Side-chain changes in a nanobody against a PemK/MazF family toxin

The target, a type II toxin-antitoxin system PemK/MazF family toxin from Bacteroidota: MVINQYDVALVSSEPTAGGDVRPPRPCVIISPNEMNRQVDTLVVAPMTVTSKSYPSRVPVRSNGHTGWVVLDQIRTVDRQQVSQVLGRLSQDETDEIKQVIKELFVD

The starting binder, a nanobody (VHH): QVQLVESGGGLVQAEGSLRLSCLVSGDISSTATLGWYRQAPGKQREFVARIRSEDYIYYADSVRGRFTISKDNSKKTLYLQMGSLQPEDTAVYYCRLFDGDAYWGQGTQVTVSS

Here is the predicted structure of the unmutated complex.
Amino acid sequence: MVINQYDVALVSSEPTAGGDVRPPRPCVIISPNEMNRQVDTLVVAPMTVTSKSYPSRVPVRSNGHTGWVVLDQIRTVDRQQVSQVLGRLSQDETDEIKQVIKELFVD
Amino acid sequence: QVQLVESGGGLVQAEGSLRLSCLVSGDISSTATLGWYRQAPGKQREFVARIRSEDYIYYADSVRGRFTISKDNSKKTLYLQMGSLQPEDTAVYYCRLFDGDAYWGQGTQVTVSS
Repeated sequence: MVINQYDVALVSSEPTAGGDVRPPRPCVIISPNEMNRQVDTLVVAPMTVTSKSYPSRVPVRSNGHTGWVVLDQIRTVDRQQVSQVLGRLSQDETDEIKQVIKELFVD
Repeated sequence: QVQLVESGGGLVQAEGSLRLSCLVSGDISSTATLGWYRQAPGKQREFVARIRSEDYIYYADSVRGRFTISKDNSKKTLYLQMGSLQPEDTAVYYCRLFDGDAYWGQGTQVTVSS
């Protein structure tokens, strides 16, 4: 499976201590393609259907509702946790994510 | 569709002030992020300031303390109050709205002379 930066992917969580498996959730691939092709881990931001309009969160289009990329919950996952690539974010959405990442972590 | 129209640009002396306005066609959603960008001749367009609400305002370091972004939802207008202007602030200033899609104005020229 080819996994590229700013793809939307279904990412499973690891089982809990009790063996429970949580449902996979959509995430945006944040890690650069050099990392995505060479390393076993990916950096992702989860997506949600609803959210407060925090500065760390970017509205994106979803089936008639505004969805959100949650950049305050960015994390690493194992490549094996990605079950499916659902699509890609638009250029407008990725440009906004880049600006928010700069505001949160760089500037 | 959203349309943005900037106004208020012009020629101003160094240390002077200017207020830019951006009229937005349509309602400004509470989830929209509005902002100002600028492009000087021969340079890439750069971020200046952005606002989502009175609590969520962010400035580029080069303008912090000199510029103030604000909006008036009832007038559907975004503002940039620019103070202590310097020649390096000379650029075309663009209004931007983002709420899943990005919308840009055509820009207004600001020229700061010494």

The site on the target joins an acidic helix, carrying Asp92, Glu93, Glu96, Gln99 and Glu103, to a loop and strand running from Ser53 to Arg61, with Trp68 nearby. At the start, binder Arg50, Tyr58, Arg96 and Ala102 face the helix, Arg52, Tyr56 and Asp101 face the loop and strand, and Phe98 touches both sides. Numbering is sequential along each chain and follows no antibody scheme.

All structures and outcomes here are computed, and none is measured. Each trial makes a change in the best design so far, called the reference, and is compared with it.

Trial 1. Taken alone, the R50L variant is predicted to bind far less tightly than the reference. Binder Arg50, in CDR2, forms salt bridges with target Glu96 and Glu103 and lies against Gln99. With leucine, the model finds no reliable placement for the binder. The likely reason is that a short, neutral side chain cannot pair with these glutamates. Arg50 stays.

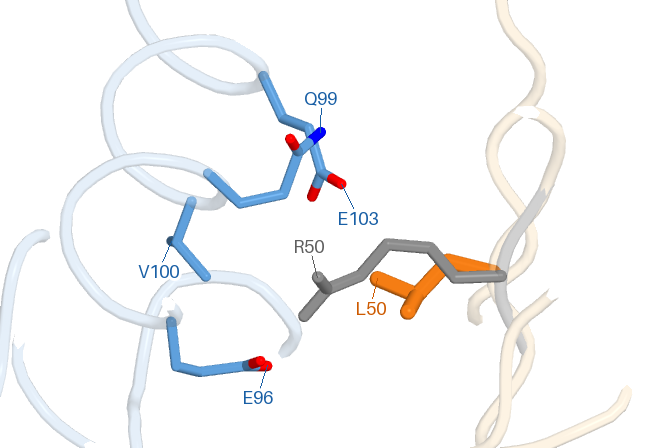
R50L laid onto the reference pose, with the old side chain gray, the new one orange, and target Glu96, Gln99, Val100 and Glu103 blue. Dashes in these pictures mark polar contacts in a single prediction; a bond that most other predictions lack is treated as absent in the text.

Trial 2. If you make Y56L in this binder, predicted binding goes down. Tyr56, in CDR2, rests on Pro55 in the target loop, and leucine does too. Aromatic rings often stack well against proline, so a branched aliphatic group may make a poorer version of the same contact. The change is dropped.

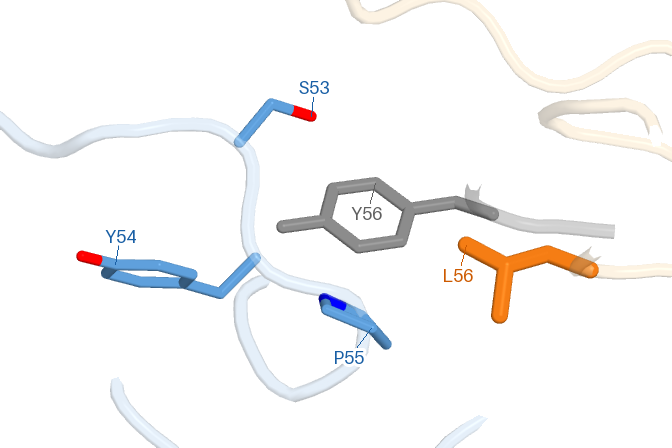
Y56L beside target Ser53, Tyr54 and Pro55.

Trial 3. What is modeled here is A102K, and it appears to impair binding severely. Ala102, in CDR3, sits against target Asp92 and hydrogen-bonds to it through the binder backbone. The lysine variant has no dependable bound structure. Although lysine would complement the aspartate's charge, this close approach may leave no room for a long side chain. Alanine remains.

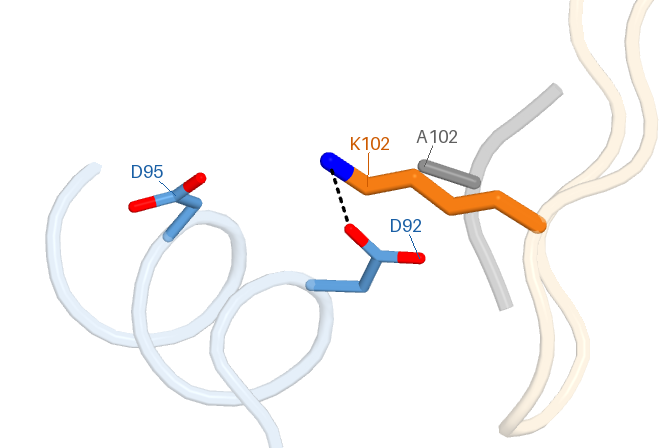
A102K with target Asp92 and Asp95.

Trial 4. The model says F98V greatly weakens the interface. Phe98, in CDR3, contacts Val58 and Pro59 on the target strand and Asp92, Glu93 and Glu96 on the helix. With valine, the binder's position becomes uncertain. Valine is hydrophobic too, but is probably too small to span the space between strand and helix, and it is not kept.

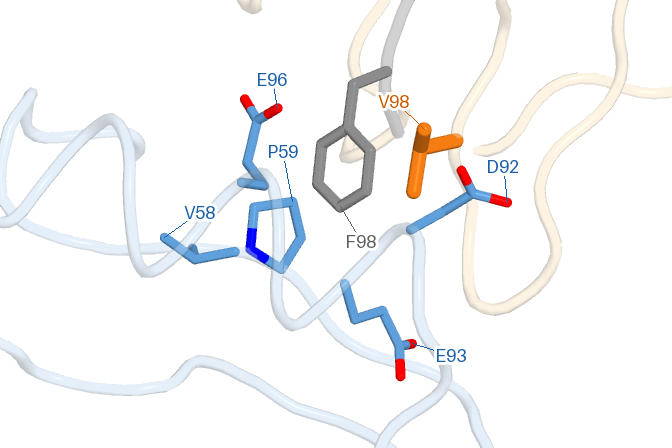
F98V among target Val58, Pro59, Asp92, Glu93 and Glu96.

Trial 5. Modeling R96H suggests better binding to the target. Binder Arg96, in CDR3, forms a salt bridge with target Glu96, whereas histidine only grazes that residue. Binder Arg50 also stops packing against target Glu103. These losses do not explain the gain, though the shorter side chain may be easier to accommodate. A salt bridge in a model need not be the best use of a position. R96H joins the reference.

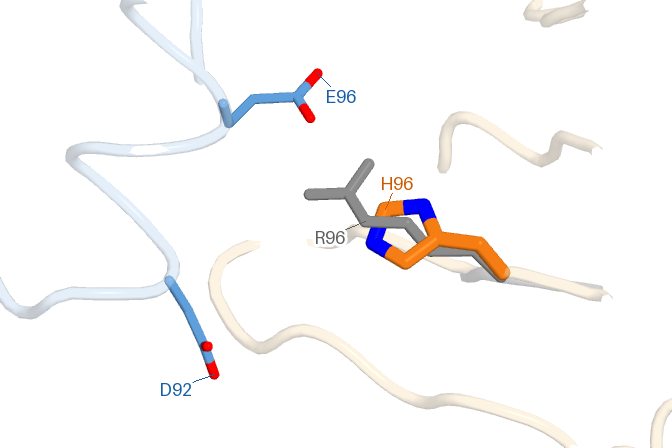
R96H near target Asp92 and Glu96.

Trial 6. For the Y56M variant, binding is expected to deteriorate relative to the new reference. Methionine keeps the contact that binder Tyr56 makes with target Pro55. Like leucine, it supplies a nonpolar surface without a flat ring, which suggests that shape matters beside this loop. Tyrosine is retained.

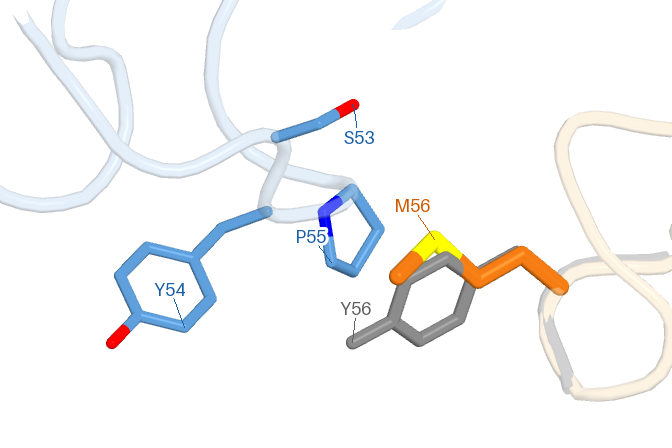
Y56M next to target Ser53, Tyr54 and Pro55.

Trial 7. On its own, Y58L is predicted to make binding less tight than in the reference. Tyr58, in CDR2, lies against target Glu103. Leucine keeps that contact, and binder Tyr56 gains one with target Tyr54, so the contacts give no clear cause. A wholly nonpolar side chain may be a poor neighbor for the glutamate. The reference stands.

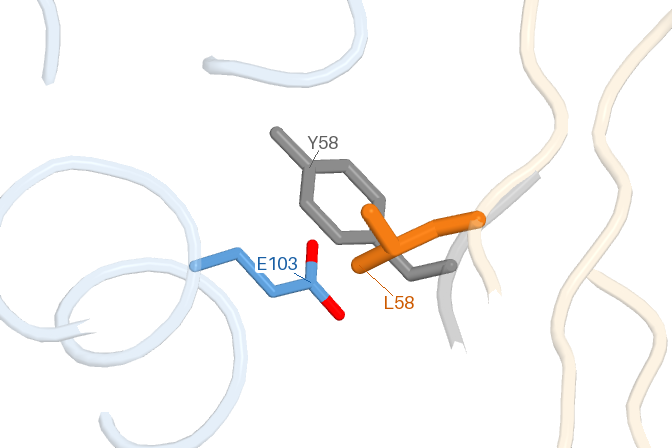
Y58L beside target Glu103.

Trial 8. If you make Y56H, computed binding falls. Histidine meets target Pro55 as tyrosine does, but the backbone hydrogen bond from binder Ala102 to target Asp92 disappears. A ring alone is apparently not enough, perhaps because this one is smaller and more polar. The loss in another loop hints at a shift in how the binder sits. Histidine is set aside.

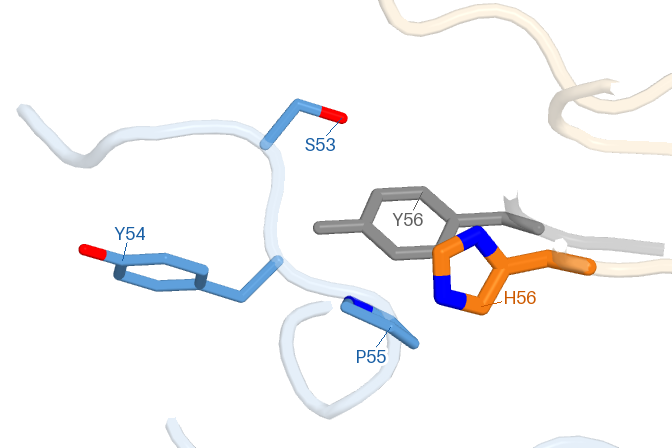
Y56H with target Ser53, Tyr54 and Pro55.

Trial 9. The change modeled here is D99M, and it appears to impair binding. In the current reference, Asp99 of CDR3 engages target Arg61 through a salt bridge and a backbone hydrogen bond. Methionine makes no consistent contact with the target. A new salt bridge between binder Arg52 and target Glu96 seems not to compensate, and Asp99 stays.

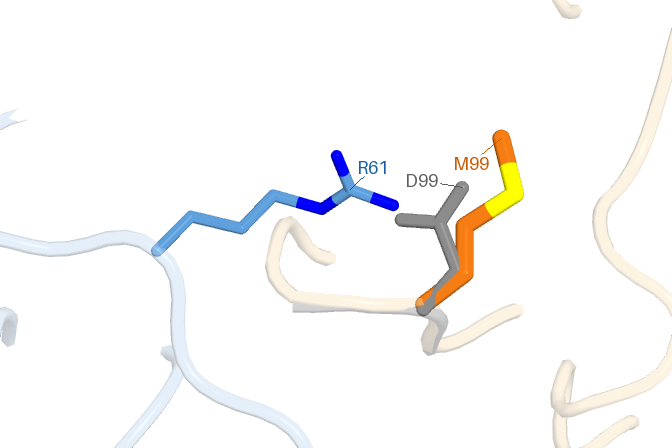
D99M near target Arg61.

Trial 10. According to the model, F98N weakens the interface sharply. Binder Phe98 lies between target Val58 and Pro59 and the acidic helix, and with asparagine no trustworthy complex emerges. The acidic neighbors might seem to invite a polar group, but their carbon atoms also offer packing surface. Asparagine, like valine, probably covers too little of it. The change is discarded.

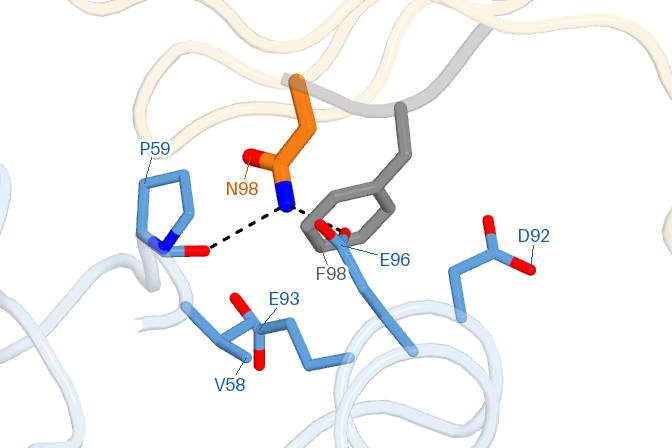
F98N among target Val58, Pro59, Asp92, Glu93 and Glu96.

Trial 11. The calculation for D99K suggests poorer binding. Lysine gives up the aspartate's bonds to target Arg61 and finds no lasting partner. Elsewhere, binder Thr31 leaves target Trp68, while the backbone of binder Ser30 gains a hydrogen bond to target Ser53. Repulsion from Arg61 may contribute, but neutral methionine also fares worse, so losing aspartate is the simpler explanation. The reference is unchanged.

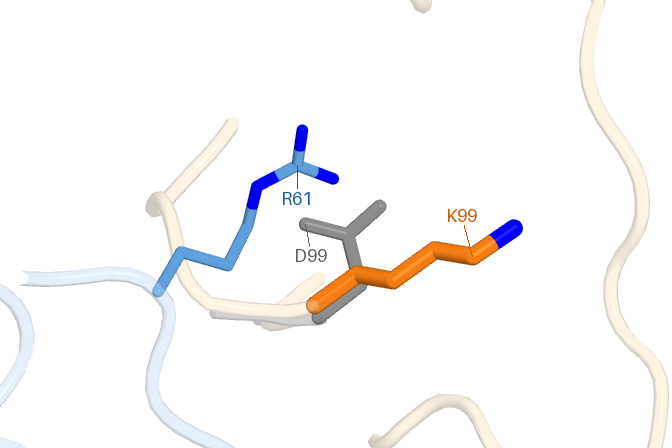
D99K beside target Arg61.

Trial 12. For the Y56K variant, predicted binding deteriorates greatly. Lysine still touches target Pro55, but binder Ala102 loses its backbone hydrogen bond to target Asp92. Histidine causes the same loss with a smaller penalty, so that bond cannot be the whole explanation. A flexible, charged chain is plausibly an especially poor substitute for a broad ring against proline. Tyr56 remains.

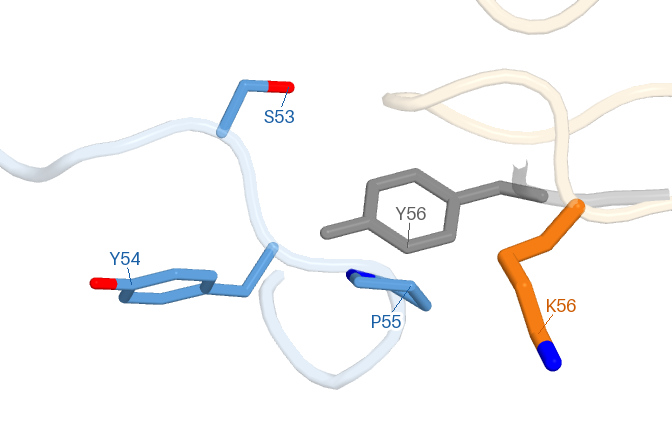
Y56K alongside target Ser53, Tyr54 and Pro55.

Trial 13. Taken alone, the T33L variant is predicted to bind more tightly than the reference. Thr33, in CDR1, hardly reaches target Glu96, while leucine packs against both Glu96 and Pro59. Binder Arg52 gains packing with target Tyr54, and binder Arg50 loses it with target Gln99. The larger nonpolar side chain probably fills spare room between strand and helix, against residues that binder Phe98 also touches. T33L is carried forward with R96H.

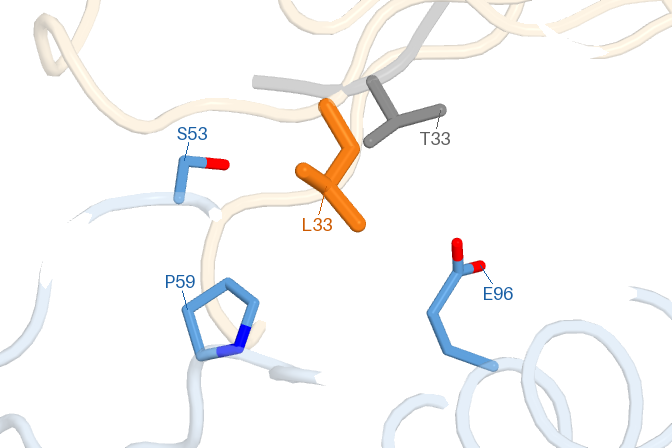
T33L with target Ser53, Pro59 and Glu96.

Trial 14. If you make R50E in this binder, modeled binding drops steeply. In the reference, Arg50 bridges to target Glu96 and Glu103 and rests against the latter. The glutamate variant cannot be placed with confidence, as might be expected for an acid facing other acids. Together with R50L, this points to a need for arginine's positive charge and reach. Arg50 is kept.

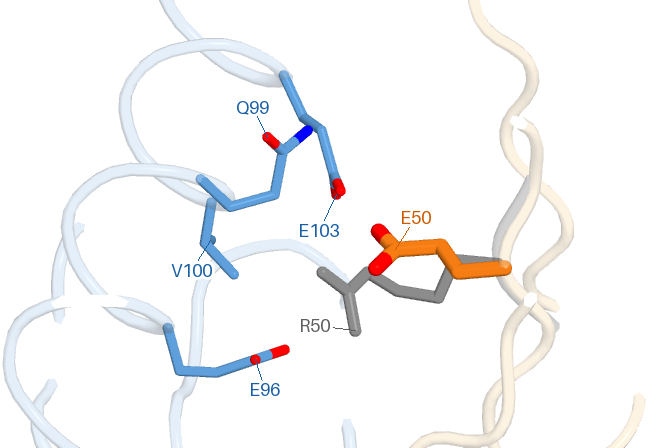
R50E laid onto the reference pose, with target Glu96, Gln99, Val100 and Glu103.

Trial 15. What is modeled in this case is F98L, and it appears to impair binding severely. The packing of binder Phe98 across the target's strand and helix gives way to an uncertain binding arrangement. Leucine is larger than valine and less polar than asparagine, yet all three fare far worse than phenylalanine. The site seems to need the breadth of the aromatic ring, which is retained.

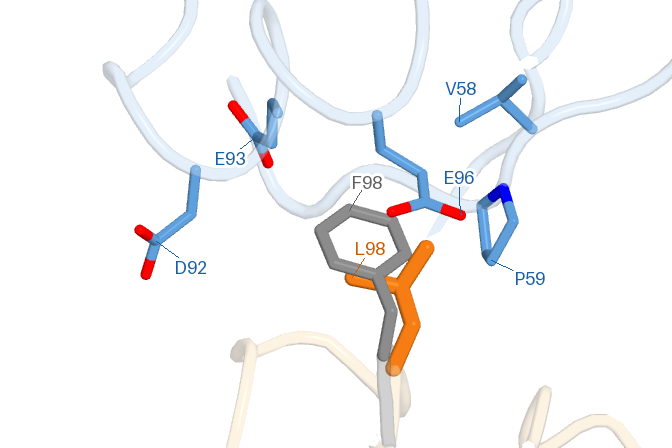
F98L laid onto the reference pose, with target Val58, Pro59, Asp92, Glu93 and Glu96.

Trial 16. The model says G100P strengthens the interface. Gly100, in CDR3, only brushes target Pro59, Val60, Arg61, Ser90, Asp92 and Glu93. Proline settles against Pro59, Val60 and Glu93, and its ring may also stiffen the binder loop. Binder Asp99 loses its salt bridge and backbone hydrogen bond to target Arg61. Those bonds also vanish in D99M and D99K, but here the new packing or rigidity apparently outweighs them. G100P enters the reference.

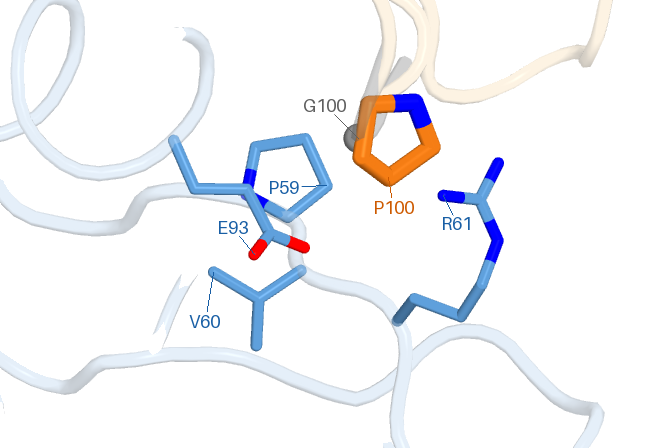
G100P beside target Pro59, Val60, Arg61 and Glu93.

Trial 17. Modeling Y58K suggests essentially unchanged binding. Where binder Tyr58 lies against target Glu103, lysine contacts both Glu103 and Asp107 and hydrogen-bonds to their backbones. Binder Tyr37 and Phe47 gain contacts with target Gln99 and Glu103, respectively. These additions may just offset the lost ring. Tyrosine and lysine both have reach and a polar tip, which could explain why they do better here than leucine. With no clear gain, the reference keeps Tyr58.

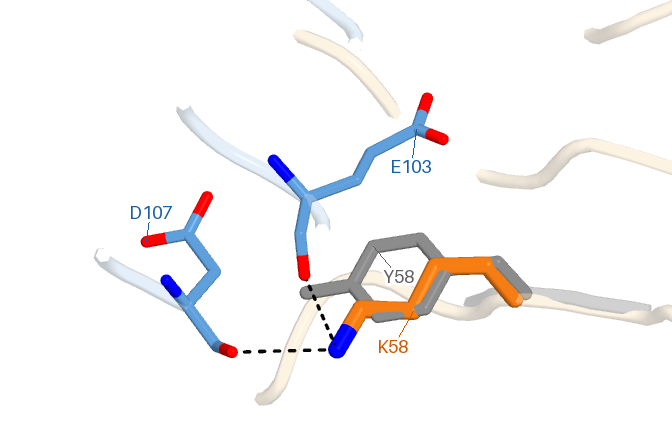
Y58K with target Glu103 and Asp107.

The best design overall combines T33L/R96H/G100P and is predicted to bind far better than the starting nanobody, with a confidently modeled interface.

Its sequence: QVQLVESGGGLVQAEGSLRLSCLVSGDISSTALLGWYRQAPGKQREFVARIRSEDYIYYADSVRGRFTISKDNSKKTLYLQMGSLQPEDTAVYYCHLFDPDAYWGQGTQVTVSS

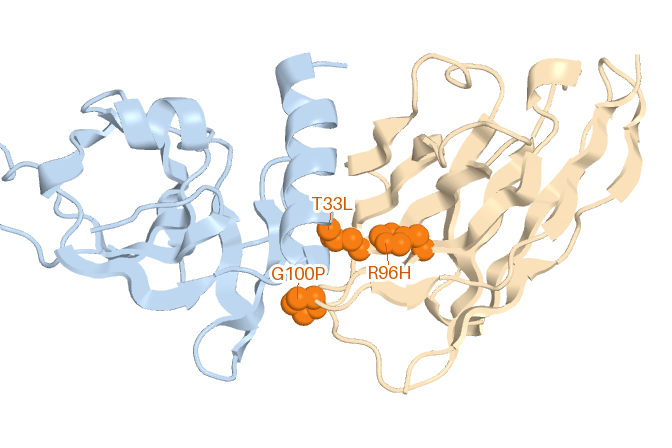
The whole final complex, with the target pale blue, the binder pale orange and the side chains changed by T33L/R96H/G100P as orange spheres.

For this target, the predictions favor a binder that fills the space between strand and helix while answering the helix's negative charge. Binder Phe98 appears to carry the packing and to need its large aromatic ring. Leu33 and Pro100 add nonpolar surface where the original residues scarcely reach the target. Binder Arg50 supplies a long, positive side chain for target Glu96 and Glu103. Positive charge is not favored everywhere along the helix, however: binder position 96 does better with histidine than arginine, and position 102 does far better with small alanine than lysine.

Around this center, the predictions favor tyrosine at binder position 56, against target Pro55, and a long side chain with a polar end, tyrosine or lysine, at 58. Aspartate is preferred to methionine or lysine at 99, although that comparison precedes Pro100 and the loss of the aspartate's bonds. The final model also has binder Arg52 hydrogen-bonded to the target loop, and binder Thr31, Phe47 and Asp101 meeting target Trp68, Gln99 and Arg61, respectively, but no trial tests these positions. The changes the predictions most strongly disfavor are shrinking Phe98, removing or reversing the charge of Arg50, and placing lysine at binder position 56 or 102.